# Mutating an antibody against a Georgenia DUF4352 protein

Target, a DUF4352 domain-containing protein from Georgenia (possibly a single domain of it): MDETADFGTGLTVSLTEIVPVQGVARAPGEIAGPALAVTVEATNSSAGALSLDGVTVFVSYGQDRTPATDFEQGSAPLRGDLAAGSSATGTYVFAVPEDRRDDVRVEISYTGAAPTVAFGGSVD

Starting antibody Fv: VH: QVQLQQSGPELVRPGASVKMSCKASGYPYYMRVIHWVKQRPGQALEWIGMINLYSGSSTLNQKFRGKATLNVDKSSNTAYMQLSSLTSEDSAVYYCARLLPQNSYWGQGTTLTVSS VL: DIQMTQSPASLSASVGETVTITCRASENIQKQLTWYQQKQGKSPQLLVYNADELGEGVPSRFSGSGSGTQFSLKINSLQPEDFGGYFCQHQYSKNPTFGGGTKLEVK

This is the structural model for those sequences.
Amino acid sequence: MDETADFGTGLTVSLTEIVPVQGVARAPGEIAGPALAVTVEATNSSAGALSLDGVTVFVSYGQDRTPATDFEQGSAPLRGDLAAGSSATGTYVFAVPEDRRDDVRVEISYTGAAPTVAFGGSVD
Amino acid sequence: QVQLQQSGPELVRPGASVKMSCKASGYPYYMRVIHWVKQRPGQALEWIGMINLYSGSSTLNQKFRGKATLNVDKSSNTAYMQLSSLTSEDSAVYYCARLLPQNSYWGQGTTLTVSS
Amino acid sequence: DIQMTQSPASLSASVGETVTITCRASENIQKQLTWYQQKQGKSPQLLVYNADELGEGVPSRFSGSGSGTQFSLKINSLQPEDFGGYFCQHQYSKNPTFGGGTKLEVK
């Protein structure tokens, strides 16, 4: 499935939802406006605990791959330790204009490894 | 508008099976997962499982293994749940739901009555 | 599975009072806790997500707080429409679980 990043260490991160939300500006430099909430699920199939702190989720849009800025409010990033055999859910909120959602890319990386494209296409 | 329309009430005998449906509509967005939830009268909600409408992959609460079976019909965007070997403990309202980061969408519920 | 323990199970209050409902998770769920309202015979309605963020259209008299394992829902200045059921749910893993619920009744 092109919706899953498999990092080969027993950690997988799957994309489950991309939904429109209203981005709310709480941190300096954030601008309220149309956003997408991206939901992912991390699963640890290895024998030991894995840290989720190294997981990065990134969104770009348009042919020029415009990077989407993120919002602190509404997000619940993957972080902390994930026990063997367990799963965890993360949510990331990115500014994406309503008229720029025909070419959205979601990329996931772990501990600095090359990113895996978890989604590429239209969100509408 | 996002909507989940569930099938109507069921009155069945002990030992029978029942199949109920949850039709999803108004989804212009990437939404893959439907959850199923049980609620007996005056009691807490109990998670039964979830199913991915795109892949058909499902996860069940261990308590419901052998009791519940989840399926999808992608062409009609409809999730199904079958409950087998019914007893009075299965009498409840059953909900389907979308549980999203900032929102939830719930069906109206299907009332199941198991009566001899 | 992560168990959610909610208290009190029932609560009587008058219009205009302020009430607090609590929810404890058996494991650290960070801030991935949702509060719902459920009127008798109706489907649940989302009030708070991520522990302390109000859902769309939810009155500001509702507020959530907490992180880790301890969470609270506060309702300031109760209105007649606020009586009913309330419960928490975690979204920390793909196997979500629900609190036992709180029945809020008019005194």

The site includes target strands around E17 and T89 and the loop region from Q73 to R79. Antibody residues carry HC (heavy chain) or LC (light chain) and are numbered sequentially along each chain; unprefixed residues are the target's. All structures and binding changes here come from computation, not experiment.

## Variant 1

Q: In CDR-H3, HC L100 packs against E17 and V19, and HC P101 against A37 and T91. What follows from HC L to A at position 100 plus HC P to I at position 101?

A: The pair is predicted to be damaging, so the starting design remains the current lead. No reliable binding arrangement emerges. Alanine may cover too little surface, or the loop may need proline's rigidity.

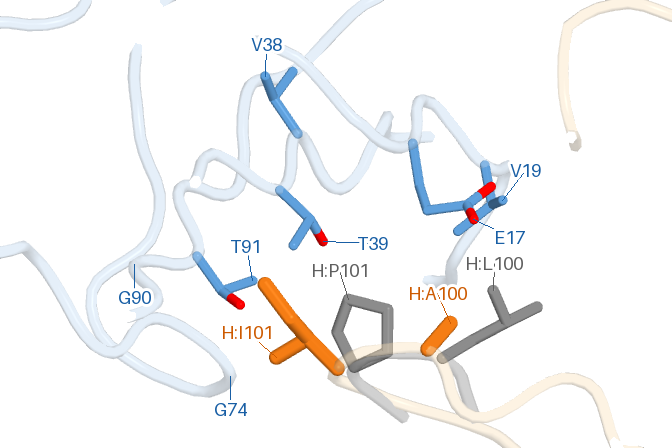
HC L100A and P101I overlaid on the earlier pose near E17, V19 and T91, with old side chains gray, new ones orange and target residues blue. Dashes in these pictures mark polar contacts in a single prediction; the text follows the consensus of the predictions, so the two can differ.

## Variant 2

Q: LC Q30, in CDR-L1, packs against R79 and hydrogen-bonds to its side chain and backbone. How does LC Q to N at position 30 fare?

A: The model finds it more likely to bind, and it becomes the current lead. LC N30 keeps the packing without the hydrogen bonds, while HC Y29 reaches V123 and HC M31 bonds to E17 through its backbone. The shorter amide may let the antibody settle differently.

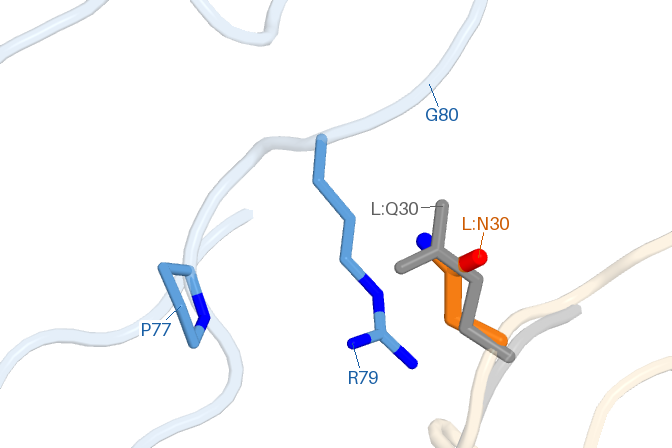
LC Q30N beside target P77, R79 and G80.

## Variant 3

Q: HC Y27, in CDR-H1, has no consistent target contact. What does HC Y to L at position 27 do?

A: It is predicted to be tolerated, with about equal standing, and is not kept. Leucine also finds no lasting partner, suggesting that the ring contributes little here.

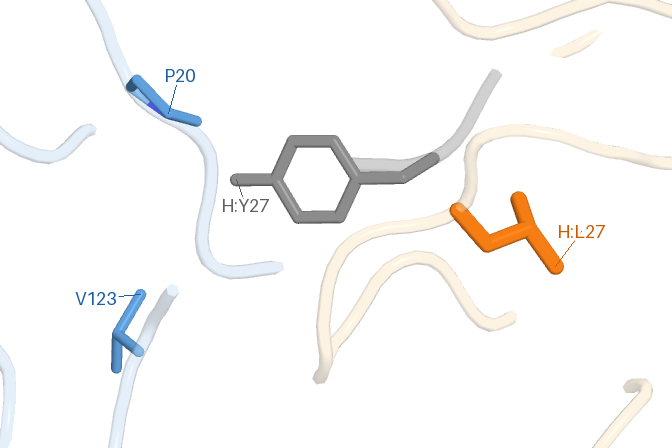
HC Y27L with target P20 and V123.

## Variant 4

Q: HC Y30 lies against I18 and F119 and pairs backbones with I18. LC Q32 touches A76 and hydrogen-bonds to the T89 backbone. What about HC Y to M at position 30 with LC Q to R at position 32?

A: This variant is far less likely to bind, by the model, and is dropped. Its placement becomes uncertain. Losing an aromatic ring or crowding a snug polar site with arginine could be responsible.

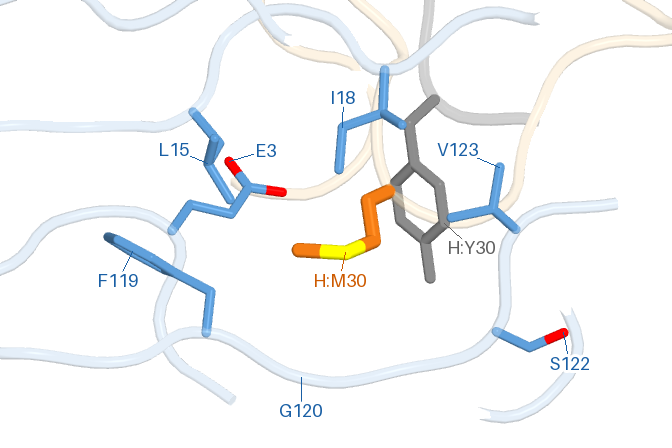
HC Y30M near target L15, I18 and F119.

## Variant 5

Q: HC Q102, in CDR-H3, rests against V21. How does HC Q to E at position 102 compare?

A: The mutation is predicted to be highly damaging, and the current lead stays. The model cannot settle on a complex. Since the side chains are similar in shape, the likely cause is a negative charge beside a hydrophobic residue on an already acidic target.

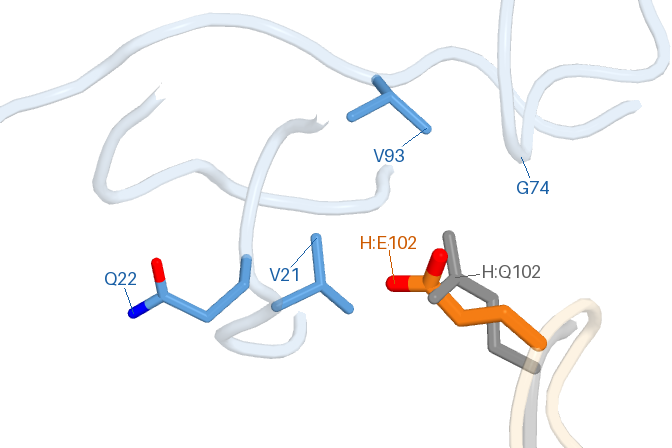
HC Q102E near target V21, Q22 and G74.

## Variant 6

Q: HC Y54, in CDR-H2, grazes M1 and E3, while HC R98, in CDR-H3, grazes E17. What comes of HC Y to R at position 54 and HC R to Y at position 98?

A: Binding becomes much less likely in the model, so neither is kept. No dependable pose appears, which such faint original contacts do not explain.

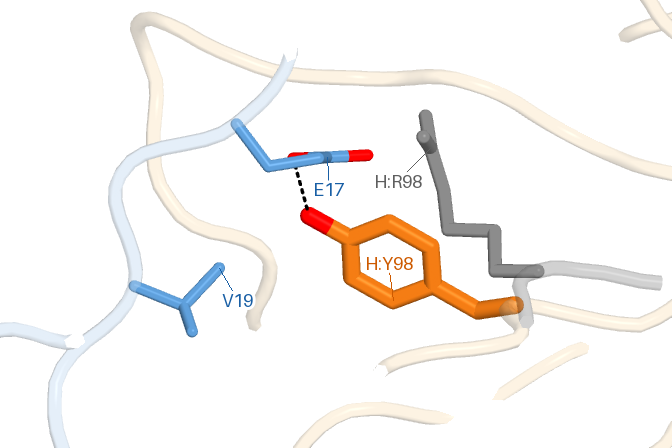
HC R98Y with target E17 and V19.

## Variant 7

Q: In CDR-H1, HC P28 packs against P20, and the HC V33 backbone hydrogen-bonds to E17. What is the effect of HC P to T at position 28 with HC V to N at position 33?

A: Together they are predicted to be advantageous, and both enter the current lead. HC T28 only brushes V123 and D124, while HC N33 retains the backbone bond. An amide may suit the charged E17 better than valine does, though threonine could also help by loosening the loop.

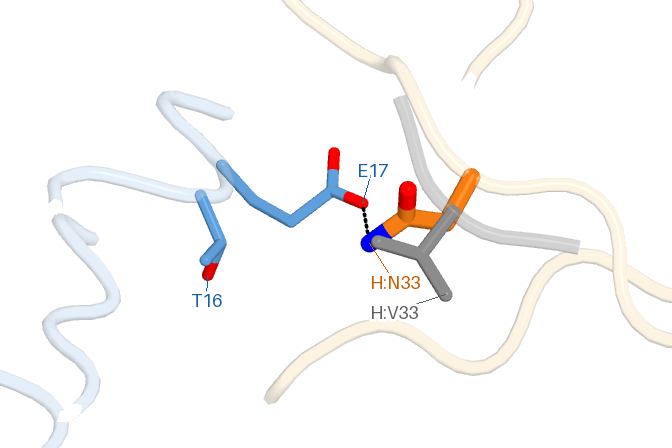
HC V33N beside target T16 and E17.

## Variant 8

Q: LC N50, in CDR-L2, hydrogen-bonds to the G74 backbone. LC Y92, in CDR-L3, packs against A88 and pairs backbones with T89. What happens with LC N to D at position 50 and LC Y to G at position 92?

A: Severe damage is predicted, and both are discarded. The antibody docks differently, leaving LC D50 without a regular partner and LC G92 skimming R26, A27 and P28. Aspartate cannot donate asparagine's hydrogen bond, and glycine may be too flexible to hold the strand pairing.

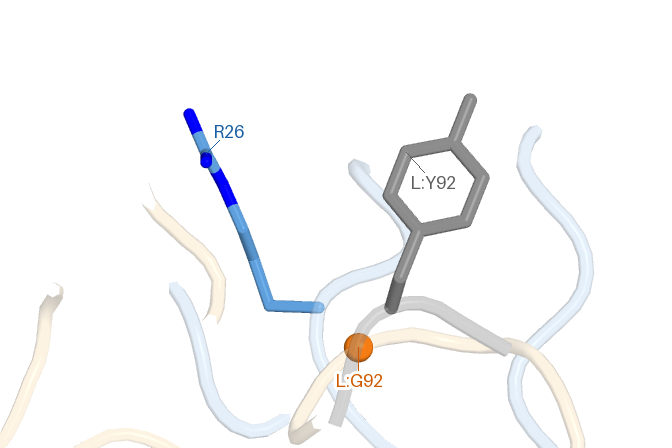
LC Y92G near target R26, with the old binder overlaid on the new pose.

## Variant 9

Q: HC M31, in CDR-H1, packs against V19. Where does HC M to N at position 31 lead?

A: The variant is less likely to bind, by the model, and is set aside. HC N31 lies against E17 instead, and both the HC R32 salt bridge to E3 and the HC N33 backbone bond to E17 disappear. Asparagine probably lacks the long nonpolar stretch that seats this loop.

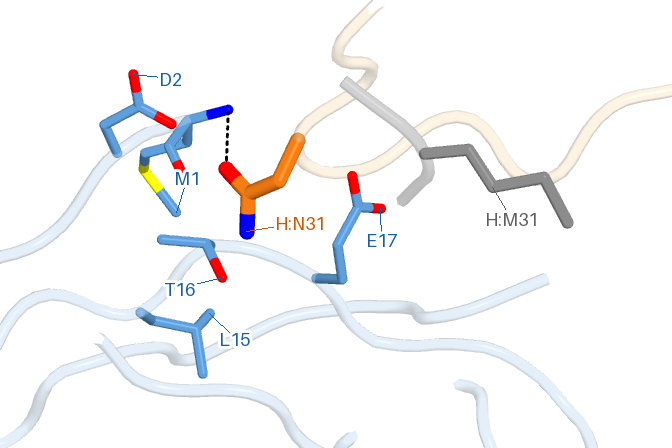
HC M31N near target L15, T16 and E17, with the old binder overlaid on the new pose.

## Variant 10

Q: HC M31 still contacts V19, and LC N30 contacts R79. What about HC M to Y at position 31 with LC N to Q at position 30?

A: The combination is predicted to be very damaging, leaving the current lead unchanged. HC Y31 hardly reaches T16 and E17, although LC Q30 bonds to the R79 backbone and HC R98 gains a salt bridge to E17. A rigid ring may fit poorly, but the return to glutamine also undoes an earlier gain.

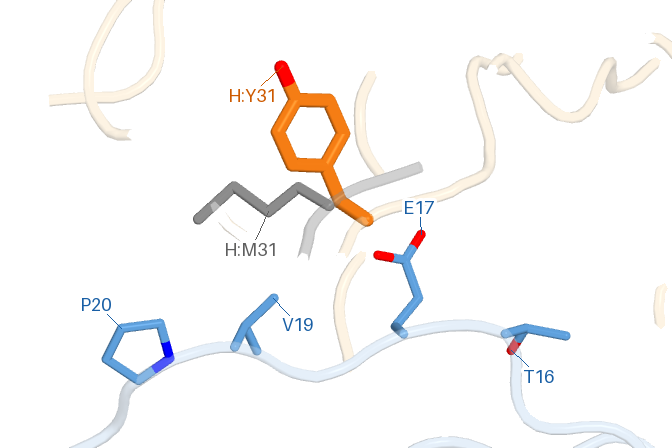
HC M31Y among target T16, E17, V19 and P20.

## Variant 11

Q: HC R32 forms a salt bridge with E3 and a backbone hydrogen bond to E17. LC K31 has no stable target contact. How do HC R to M at position 32 and LC K to E at position 31 perform?

A: By the model, binding is more likely, making this the current lead. HC M32 only skims E17 and V19, but LC E31 forms a salt bridge with R79, plausibly replacing repulsion with attraction. CDR-H1 also shifts, with HC M31 taking over the I18 backbone pairing from HC Y30. Either mutation could drive the gain.

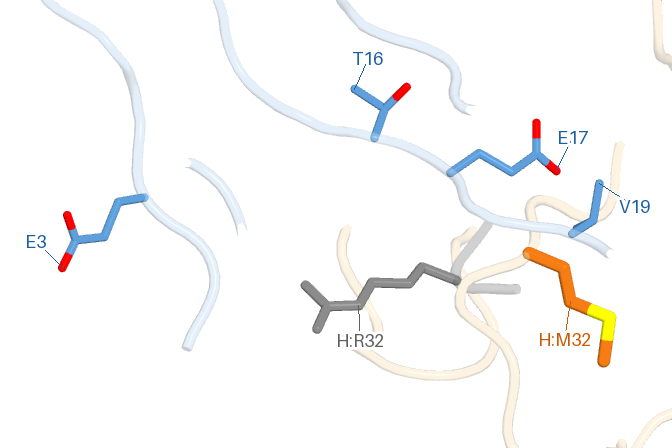
HC R32M near target E3, E17 and V19.

## Variant 12

Q: HC N33 packs against E17 and bonds to it through its own backbone. LC N30 now both packs against R79 and bonds to the R79 backbone. What follows from HC N to A at position 33 and LC N to S at position 30?

A: The pair is predicted to be strongly damaging and is not carried forward. The model offers no trustworthy placement. Both replacements are smaller and may leave gaps against the target.

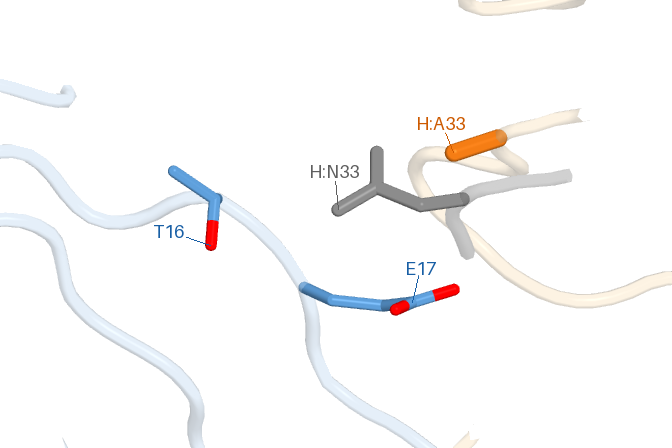
HC N33A beside target T16 and E17.

## Variant 13

Q: HC L99 lightly touches E17, and LC S93 lightly touches S87 and T89. What results from HC L to R at position 99 with LC S to Y at position 93?

A: The model rates binding far less likely, so the current lead holds. LC Y93 packs against S87, but HC R99 forms no salt bridge. HC R98 loses its bridge to E17, and LC Q91 its backbone bond to T89. Despite new contacts elsewhere, the added bulk may disturb both loops.

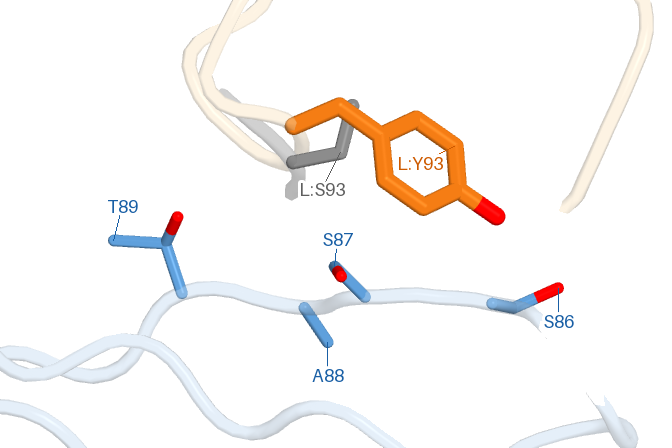
LC S93Y along target S86 to T89.

## Variant 14

Q: HC M31 now packs against D2, L15, E17, I18 and F119 and pairs backbones with I18. HC R98 bridges to E17 and touches V19. What do HC M to R at position 31 and HC R to N at position 98 bring?

A: They are predicted to be advantageous, and both join the current lead. HC R31 keeps the backbone pairing, packs against I18 and F119, and adds a salt bridge to D2. HC N98 hydrogen-bonds to E17, and HC L100 reaches A37. Arginine's long stem may stand in for methionine, though neither mutation is tested alone.

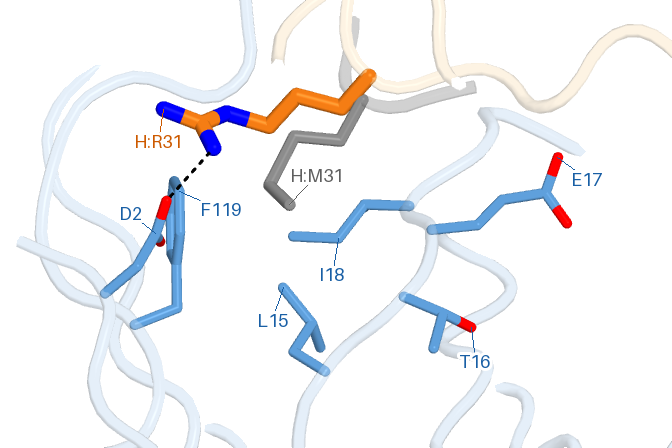
HC M31R near target D2, I18 and F119.

## What the target wants

Variant 14 is the best design overall: VH: QVQLQQSGPELVRPGASVKMSCKASGYTYYRMNIHWVKQRPGQALEWIGMINLYSGSSTLNQKFRGKATLNVDKSSNTAYMQLSSLTSEDSAVYYCANLLPQNSYWGQGTTLTVSS VL: DIQMTQSPASLSASVGETVTITCRASENINEQLTWYQQKQGKSPQLLVYNADELGEGVPSRFSGSGSGTQFSLKINSLQPEDFGGYFCQHQYSKNPTFGGGTKLEVK

It carries HC T28, R31, M32, N33 and N98 with LC N30 and E31. The model places it confidently and finds it far more likely to bind than the start.

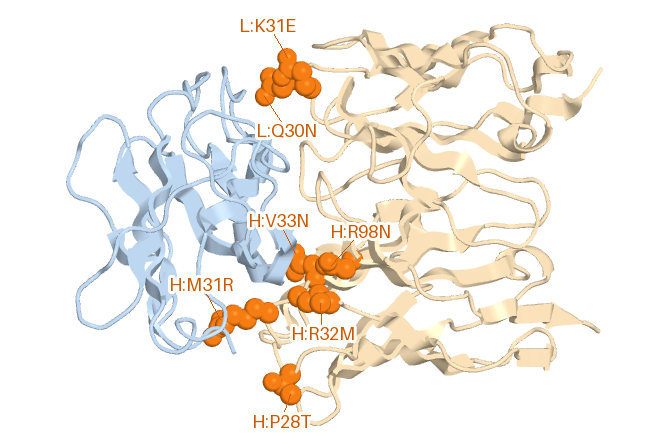
The final complex, target pale blue and binder pale orange, with mutated side chains as orange spheres.

The predictions favor backbone pairing with two target strands, through HC R31 at I18 and LC Y92 at T89. HC position 31 appears to want a long, flexible side chain that can cover I18 and F119, with a positive tip to meet D2. Amides at HC positions 33 and 98 suit E17, while HC L100 and P101 supply nonpolar packing against V19, A37 and T91.

On the light chain, the model favors asparagine at position 30 and an acid at position 31 beside R79. The neutral amides LC Q32 and N50 bond to target backbone, and LC E53 and K94 complement R26 and E41.

The clearest things to avoid, by these predictions, are glutamate at HC position 102 and asparagine at HC position 31. Paired mutations also caution, less specifically, against shrinking interface side chains or adding bulk at HC position 99 and LC position 93.